# Minibinder variants against a RiboL-PSP-HEPN domain protein

The starting design was a 92-residue minibinder modelled with its third and fourth helices against a RiboL-PSP-HEPN domain-containing protein from Lentisphaerota. All structures and outcomes here were computed, and none was confirmed by experiment.

Target: MISLRRTYKFARNRINQLRASAPPDEAFVLTMFFVEKIIRRTLLQLMIRSGMTLADAVVAMKKLKGIWAVKNAWHKYDPANRDLEAVIGKAHWDVIADSATKRNDLVHGSGNEGQRVYSQVLTPLIASLDQIRQTFTGEYKYAGWRGMKDAAGNPL

Starting design: VGALEFRDPKFRAAVSKFNEEAEKYEEVAGKDPEEAEKLLRQIVEQLKKIKDVAPEDSDFIEDLIFYVIELALSPSKKAFRLFASLLFRILD

Binder helix 3 ran past the target's Arg41, Lys37, Phe33 and Arg14, while helix 4 lay along its Asp25, Val29, Phe33 and Glu36. Substitutions below are all in the binder, and each variant was compared with the current lead, initially the starting design.

1. Isoleucine went in place of Phe66, and histidine in place of Phe80. Phe66 had packed against target Arg6, Phe10, Ala11, Arg14 and Phe34, and Phe80 against target Asp25, Glu26 and Val29. The variant was predicted to be a weaker binder. It had no reliable pose, and the loss could not be assigned to either substitution alone.

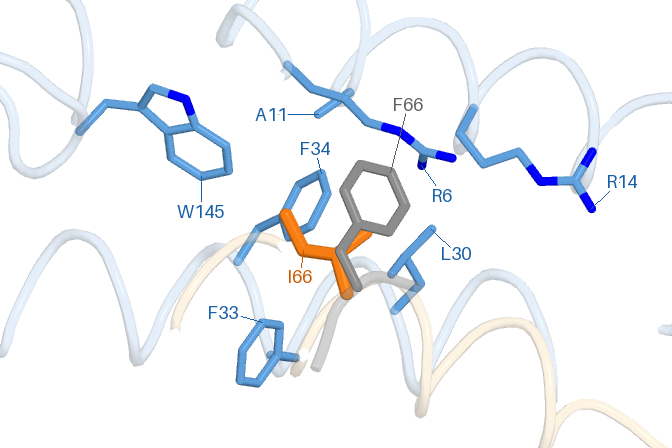
Isoleucine (orange) in place of Phe66 (gray), with target residues in blue, including Arg6, Ala11 and Phe34. Throughout, dashed lines are the polar contacts of just the one model drawn; the description keeps to bonds found in a majority of the models.

2. Alanine went in place of Phe88, a helix 4 residue resting on target Val29, Met32, Phe33, Glu36 and Arg103. The predicted outcome for engagement was a loss. The complex could not be modelled with confidence, probably because a methyl group left most of this broad patch uncovered.

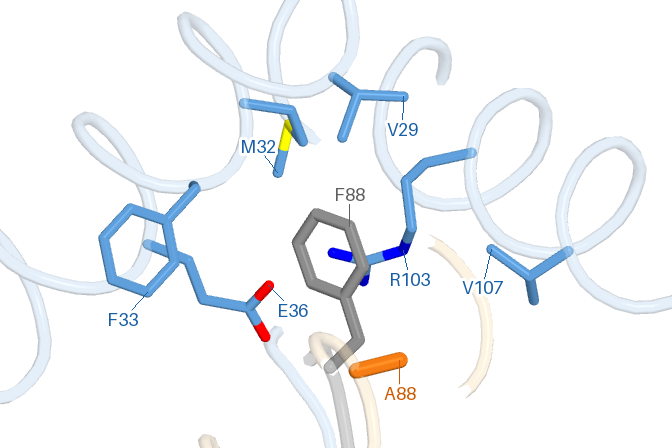
Alanine in place of Phe88, with target Val29, Met32 and Phe33.

3. Glutamate went in place of the C-terminal Asp92, which only grazed target Arg40 and the stretch from Lys62 to Gly66. The binder was expected to hold about as tightly as before. Glutamate kept the charge and similarly faint contacts, and it was not retained.

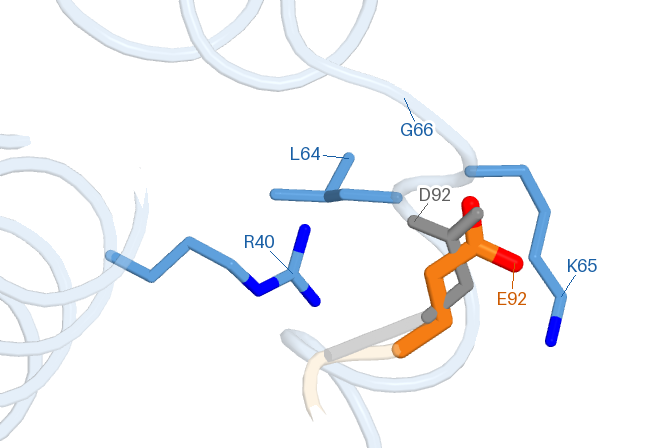
Glutamate in place of Asp92, with target Arg40, Lys65 and Gly66.

4. Tyrosine went in place of Ser85, which sat on helix 4 just within reach of target Val107. Predicted affinity fell. No dependable pose emerged, and the ring may have been too bulky for the gap.

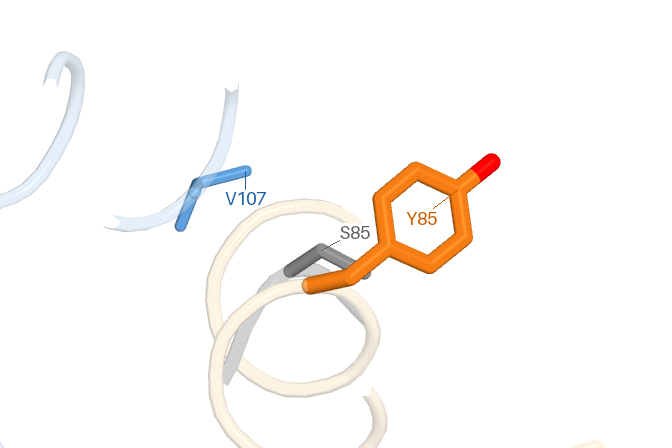
Tyrosine in place of Ser85, with target Val107.

5. Glycine went in place of Ser74, in the loop between helices 3 and 4, where serine made no consistent target contact. The variant was modelled as an improved binder and became the lead. Glycine only brushed target Glu26. Elsewhere, binder Asp57 gained a backbone hydrogen bond to target Arg41 and packing on target Leu54, binder Asp59 formed a salt bridge with target Arg146, and binder Phe88 lost target Met32. Glycine's backbone freedom may have let the helices settle differently.

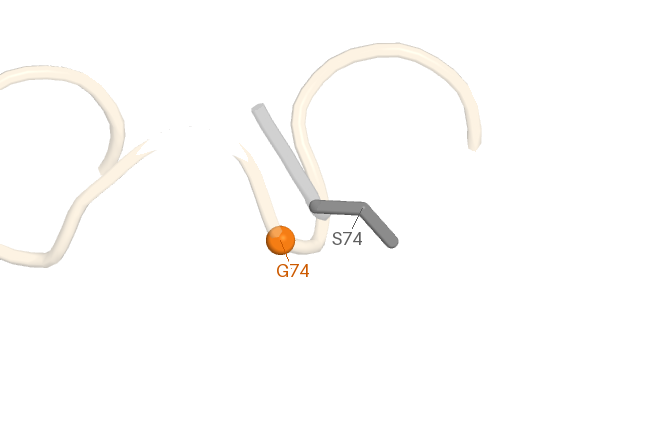
Glycine in place of Ser74, with no target residue near enough to draw.

6. Histidine went in place of Phe80, this time alone. In the current lead, that ring lay on target Glu26 and Val29. Computed engagement worsened. Histidine kept Glu26 and hydrogen-bonded to target Asp25 but lost Val29, while binder Asp57 lost its bond to target Arg41. The new polar contact apparently did not repay the lost hydrophobic packing.

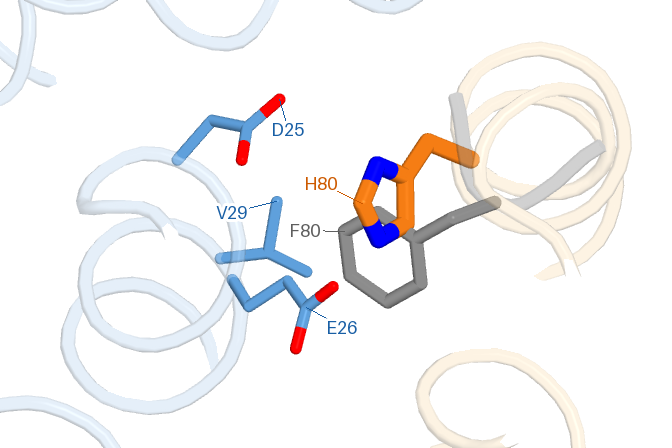
Histidine in place of Phe80, with target Asp25, Glu26 and Val29.

7. Asparagine went in place of Asp63, which packed on target Leu4 from helix 3 and formed a salt bridge with target Arg146. The binder was predicted to stick less tightly. Its placement became uncertain. Since the two side chains are nearly the same size, the missing negative charge was the likely cause.

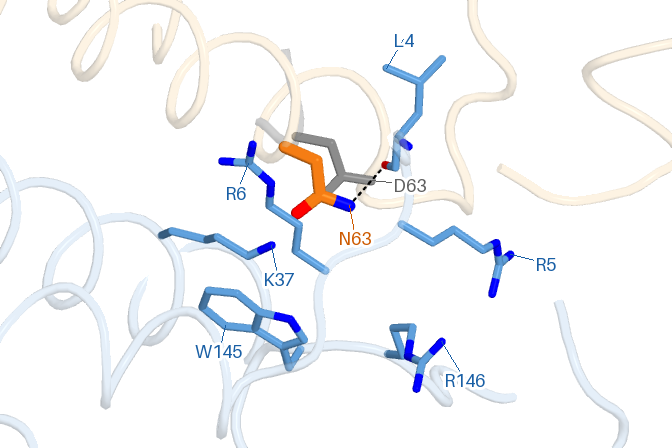
Asparagine in place of Asp63, with target Leu4 and Arg146.

8. Glutamine went in place of Arg81, the helix 4 partner in a salt bridge with target Asp25. Predicted affinity stayed about level, and the lead was unchanged. Glutamine made no lasting target contact, suggesting that this bridge contributed little.

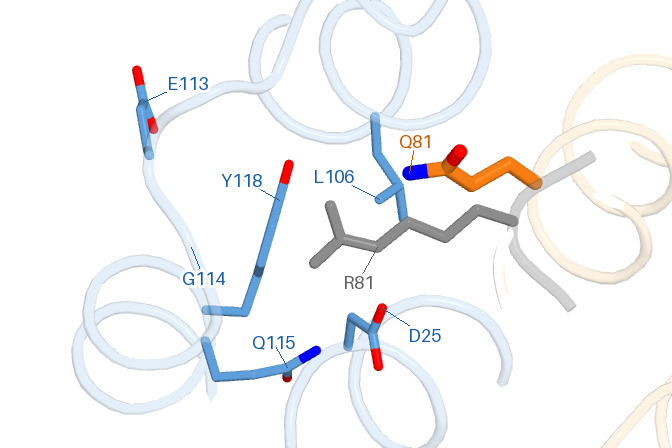
Glutamine in place of Arg81, with target Asp25 and Leu106.

9. Tryptophan went in place of Asp57, a loop residue that touched target Leu54 and hydrogen-bonded through the backbone to target Arg41. The variant was a poorer binder in the prediction. With no trustworthy pose, the cause was unclear, though added bulk and lost charge near target arginines were both plausible.

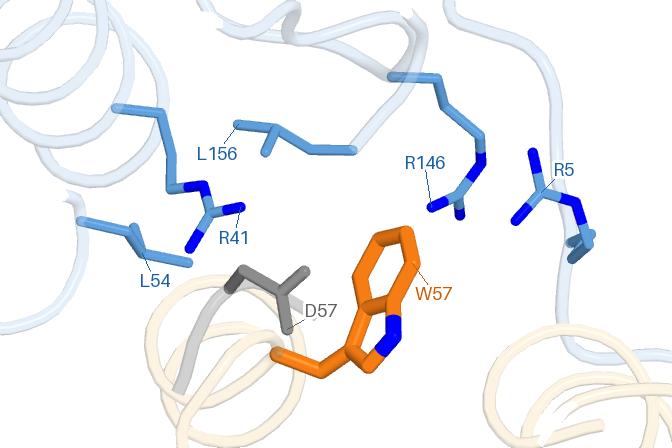
Tryptophan in place of Asp57, overlaid on the earlier design's pose, with target Arg41 and Leu54.

10. Glutamine went in place of Phe66, which now reached from helix 3 among target Arg6, Ala11, Arg14, Leu30 and Phe34. The predicted result was a large loss of engagement. No convincing complex formed. A flexible polar amide was probably a poor replacement for a ring in this largely nonpolar pocket.

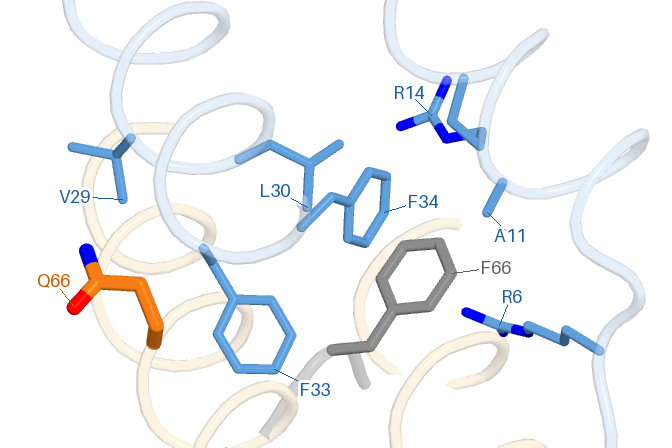
Glutamine in place of Phe66, overlaid on the earlier design's pose, with target Ala11, Leu30 and Phe34.

11. Methionine went in place of Glu56, and valine in place of Ile65. The loop glutamate had skimmed target Val58, and the helix 3 isoleucine had packed on target Phe33. The binder was expected to stick much as before, and neither substitution was kept. Methionine met target Ala55 and valine still met Phe33. Binder Phe88 regained target Met32 while binder Tyr67 lost target Leu4, so small effects may have cancelled.

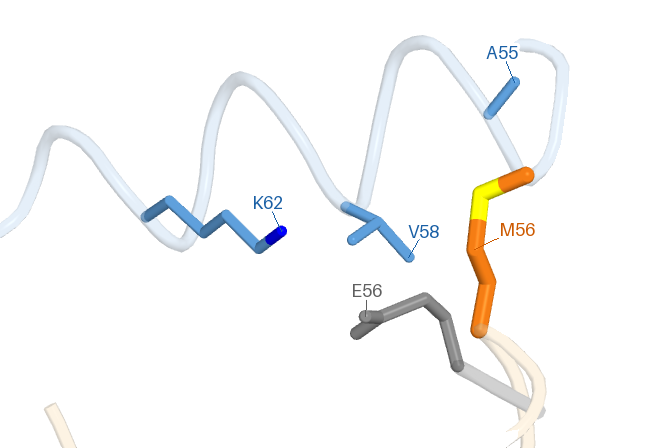
Methionine in place of Glu56, with target Ala55 and Val58.

12. Aspartate went in place of Phe66, in the pocket lined by target Ala11, Leu30 and Phe34. Predicted affinity dropped sharply. The model found no secure pose. Despite the target arginines nearby, a short carboxylate would probably leave the pocket unfilled and be costly to strip of water.

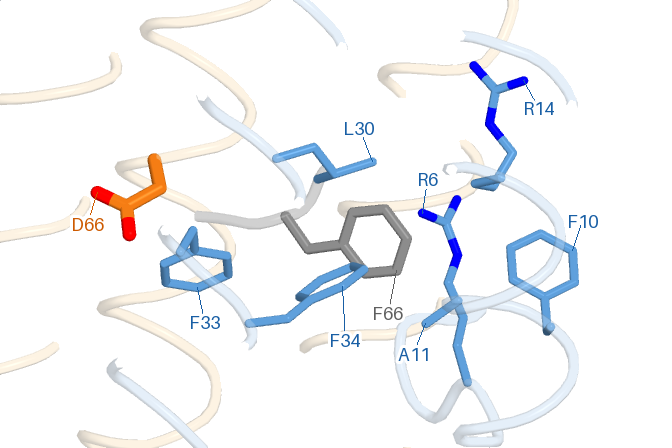
Aspartate in place of Phe66, overlaid on the earlier design's pose, with target Arg6, Arg14 and Phe34.

13. Aspartate went in place of Glu62, and isoleucine in place of Leu73. Glu62 had packed from helix 3 on target Phe33 and Lys37, and the loop leucine on target Leu18 and Glu26. The variant was modelled as a much better binder and took the lead. Both positions kept their packing, and Asp62 added salt bridges to target Lys37 and Arg41. Binder Ser85 and Arg89 gained hydrogen bonds to the backbone of target Val107, although binder Asp59 lost its bridge to target Arg146. The new bridges offered a plausible explanation, but neither substitution was tested alone.

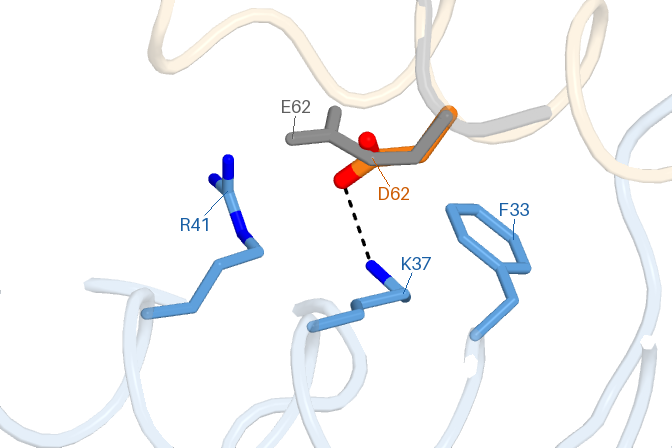
Aspartate in place of Glu62, with target Phe33, Lys37 and Arg41.

14. Methionine went in place of Leu91, which touched target Phe33 from the end of helix 4. Computed engagement improved, and this became the lead. The longer, unbranched side chain reached target Glu36 as well as Phe33, perhaps fitting the surface more closely. Binder Tyr67 also gained target Ile2, among other shifts, while binder Asp57 and Asp59 lost their polar links to target Arg41.

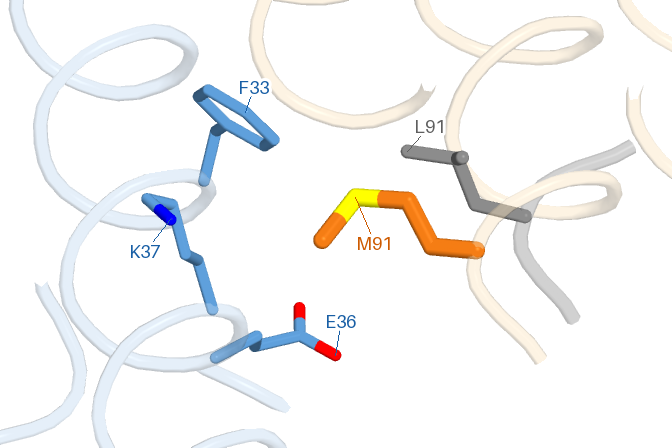
Methionine in place of Leu91, with target Phe33, Glu36 and Lys37.

15. Glutamine went in place of Ser58, which lay against target Arg41 at the start of helix 3. The predicted grip on the target was about the same, so the lead stood. Glutamine hydrogen-bonded to Arg41 and also reached target Leu44 and Val58. The cost of ordering and desolvating a long polar side chain may have offset these contacts.

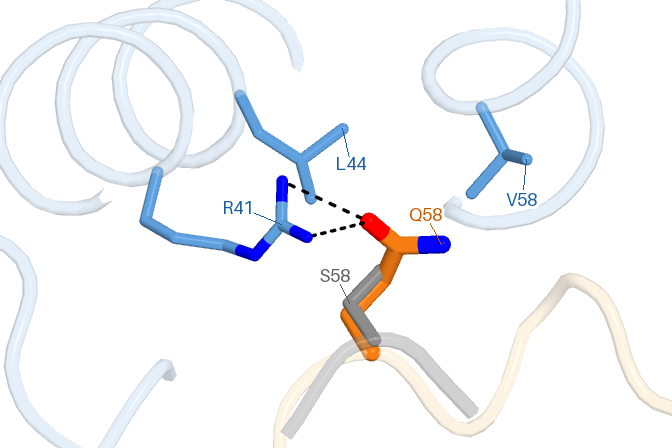
Glutamine in place of Ser58, with target Arg41, Leu44 and Val58.

16. Valine went in place of the same Ser58, beside target Arg41. Predicted affinity rose, giving a new lead. Valine packed on target Arg41 and Leu44, while binder Ile69 traded target Leu30 for Val29 and binder Met91 gained target Lys37. Glutamine had also reached Leu44, so valine's advantage may have come from being compact and nonpolar.

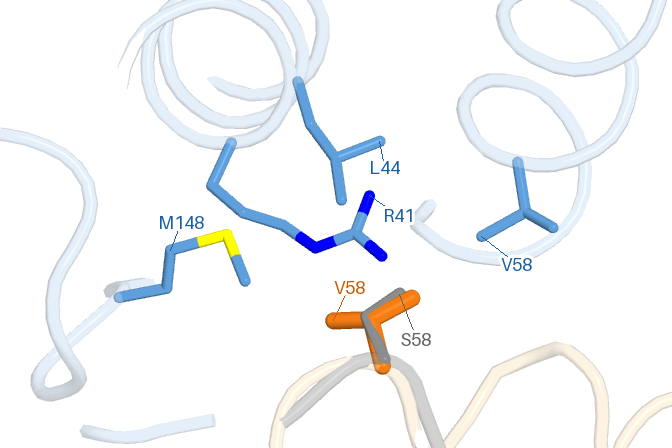
Valine in place of Ser58, with target Arg41 and Leu44.

17. Glutamate went in place of Phe66, which in this lead contacted target Arg6, Ala11, Leu30, Phe33 and Phe34. The variant was predicted to be a far weaker binder. Its pose was unresolved. Neutral glutamine had also fared very badly, so losing the hydrophobic ring probably mattered more than adding a charge.

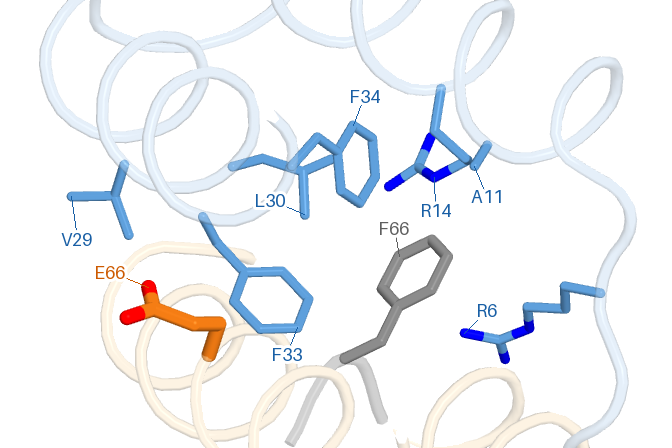
Glutamate in place of Phe66, overlaid on the earlier design's pose, with target Leu30, Phe33 and Phe34.

18. Glutamine went in place of Tyr67, which packed from helix 3 on Ile2 and Leu4 at the target's N-terminus. Modelled engagement declined. Glutamine kept Leu4 but lost Ile2, and binder Phe66 lost target Phe33 as nearby packing shifted. The ring probably covered these aliphatic side chains better than an amide could.

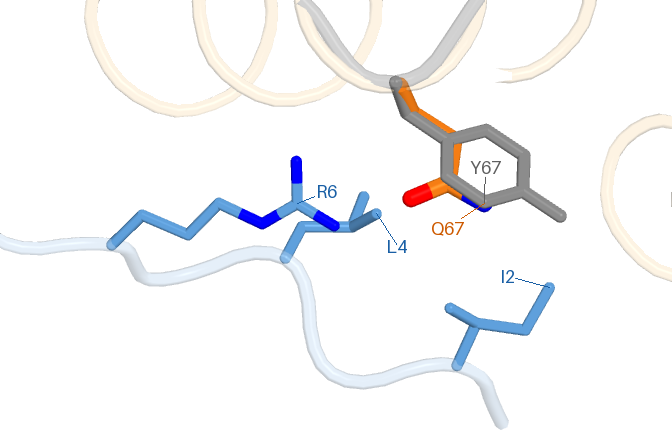
Glutamine in place of Tyr67, with target Ile2 and Leu4.

The best design overall was variant 16, which carried Val58, Asp62, Ile73, Gly74 and Met91. It had a confidently modelled interface and was predicted to bind far better than the starting design.

Final design: VGALEFRDPKFRAAVSKFNEEAEKYEEVAGKDPEEAEKLLRQIVEQLKKIKDVAPEDVDFIDDLIFYVIELAIGPSKKAFRLFASLLFRIMD

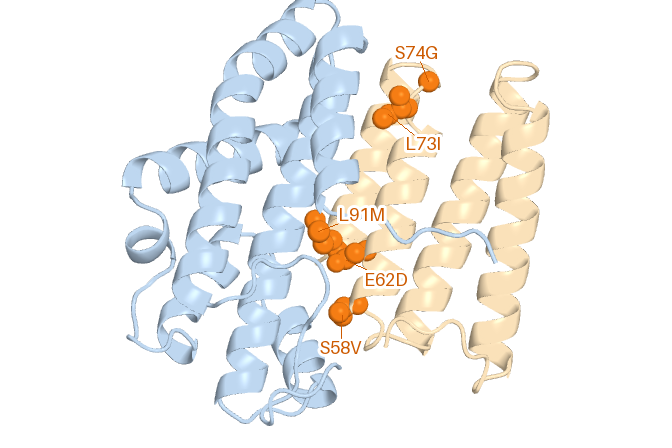
The final complex, with the target pale blue, the binder pale orange and the substituted side chains as orange spheres.

The predictions favored a hydrophobic core on the target surface around Val29, Leu30, Phe33 and Phe34, supplied by phenylalanines at binder positions 66, 80 and 88, with Tyr67 covering the target's N-terminus. At the margins they favored nonpolar side chains, namely compact valine at binder position 58 and flexible methionine at 91. Acidic residues suited the target's basic flank: binder Asp63 against Arg146 and, with its share of the gain unproven, binder Asp62 against Lys37 and Arg41. Glycine was preferred to serine at binder loop position 74.

The predictions argued against polar or charged residues at binder position 66 above all, and also against shrinking Phe88, putting histidine at 80 or glutamine at 67, neutralizing Asp63, and placing large rings at 57 or 85.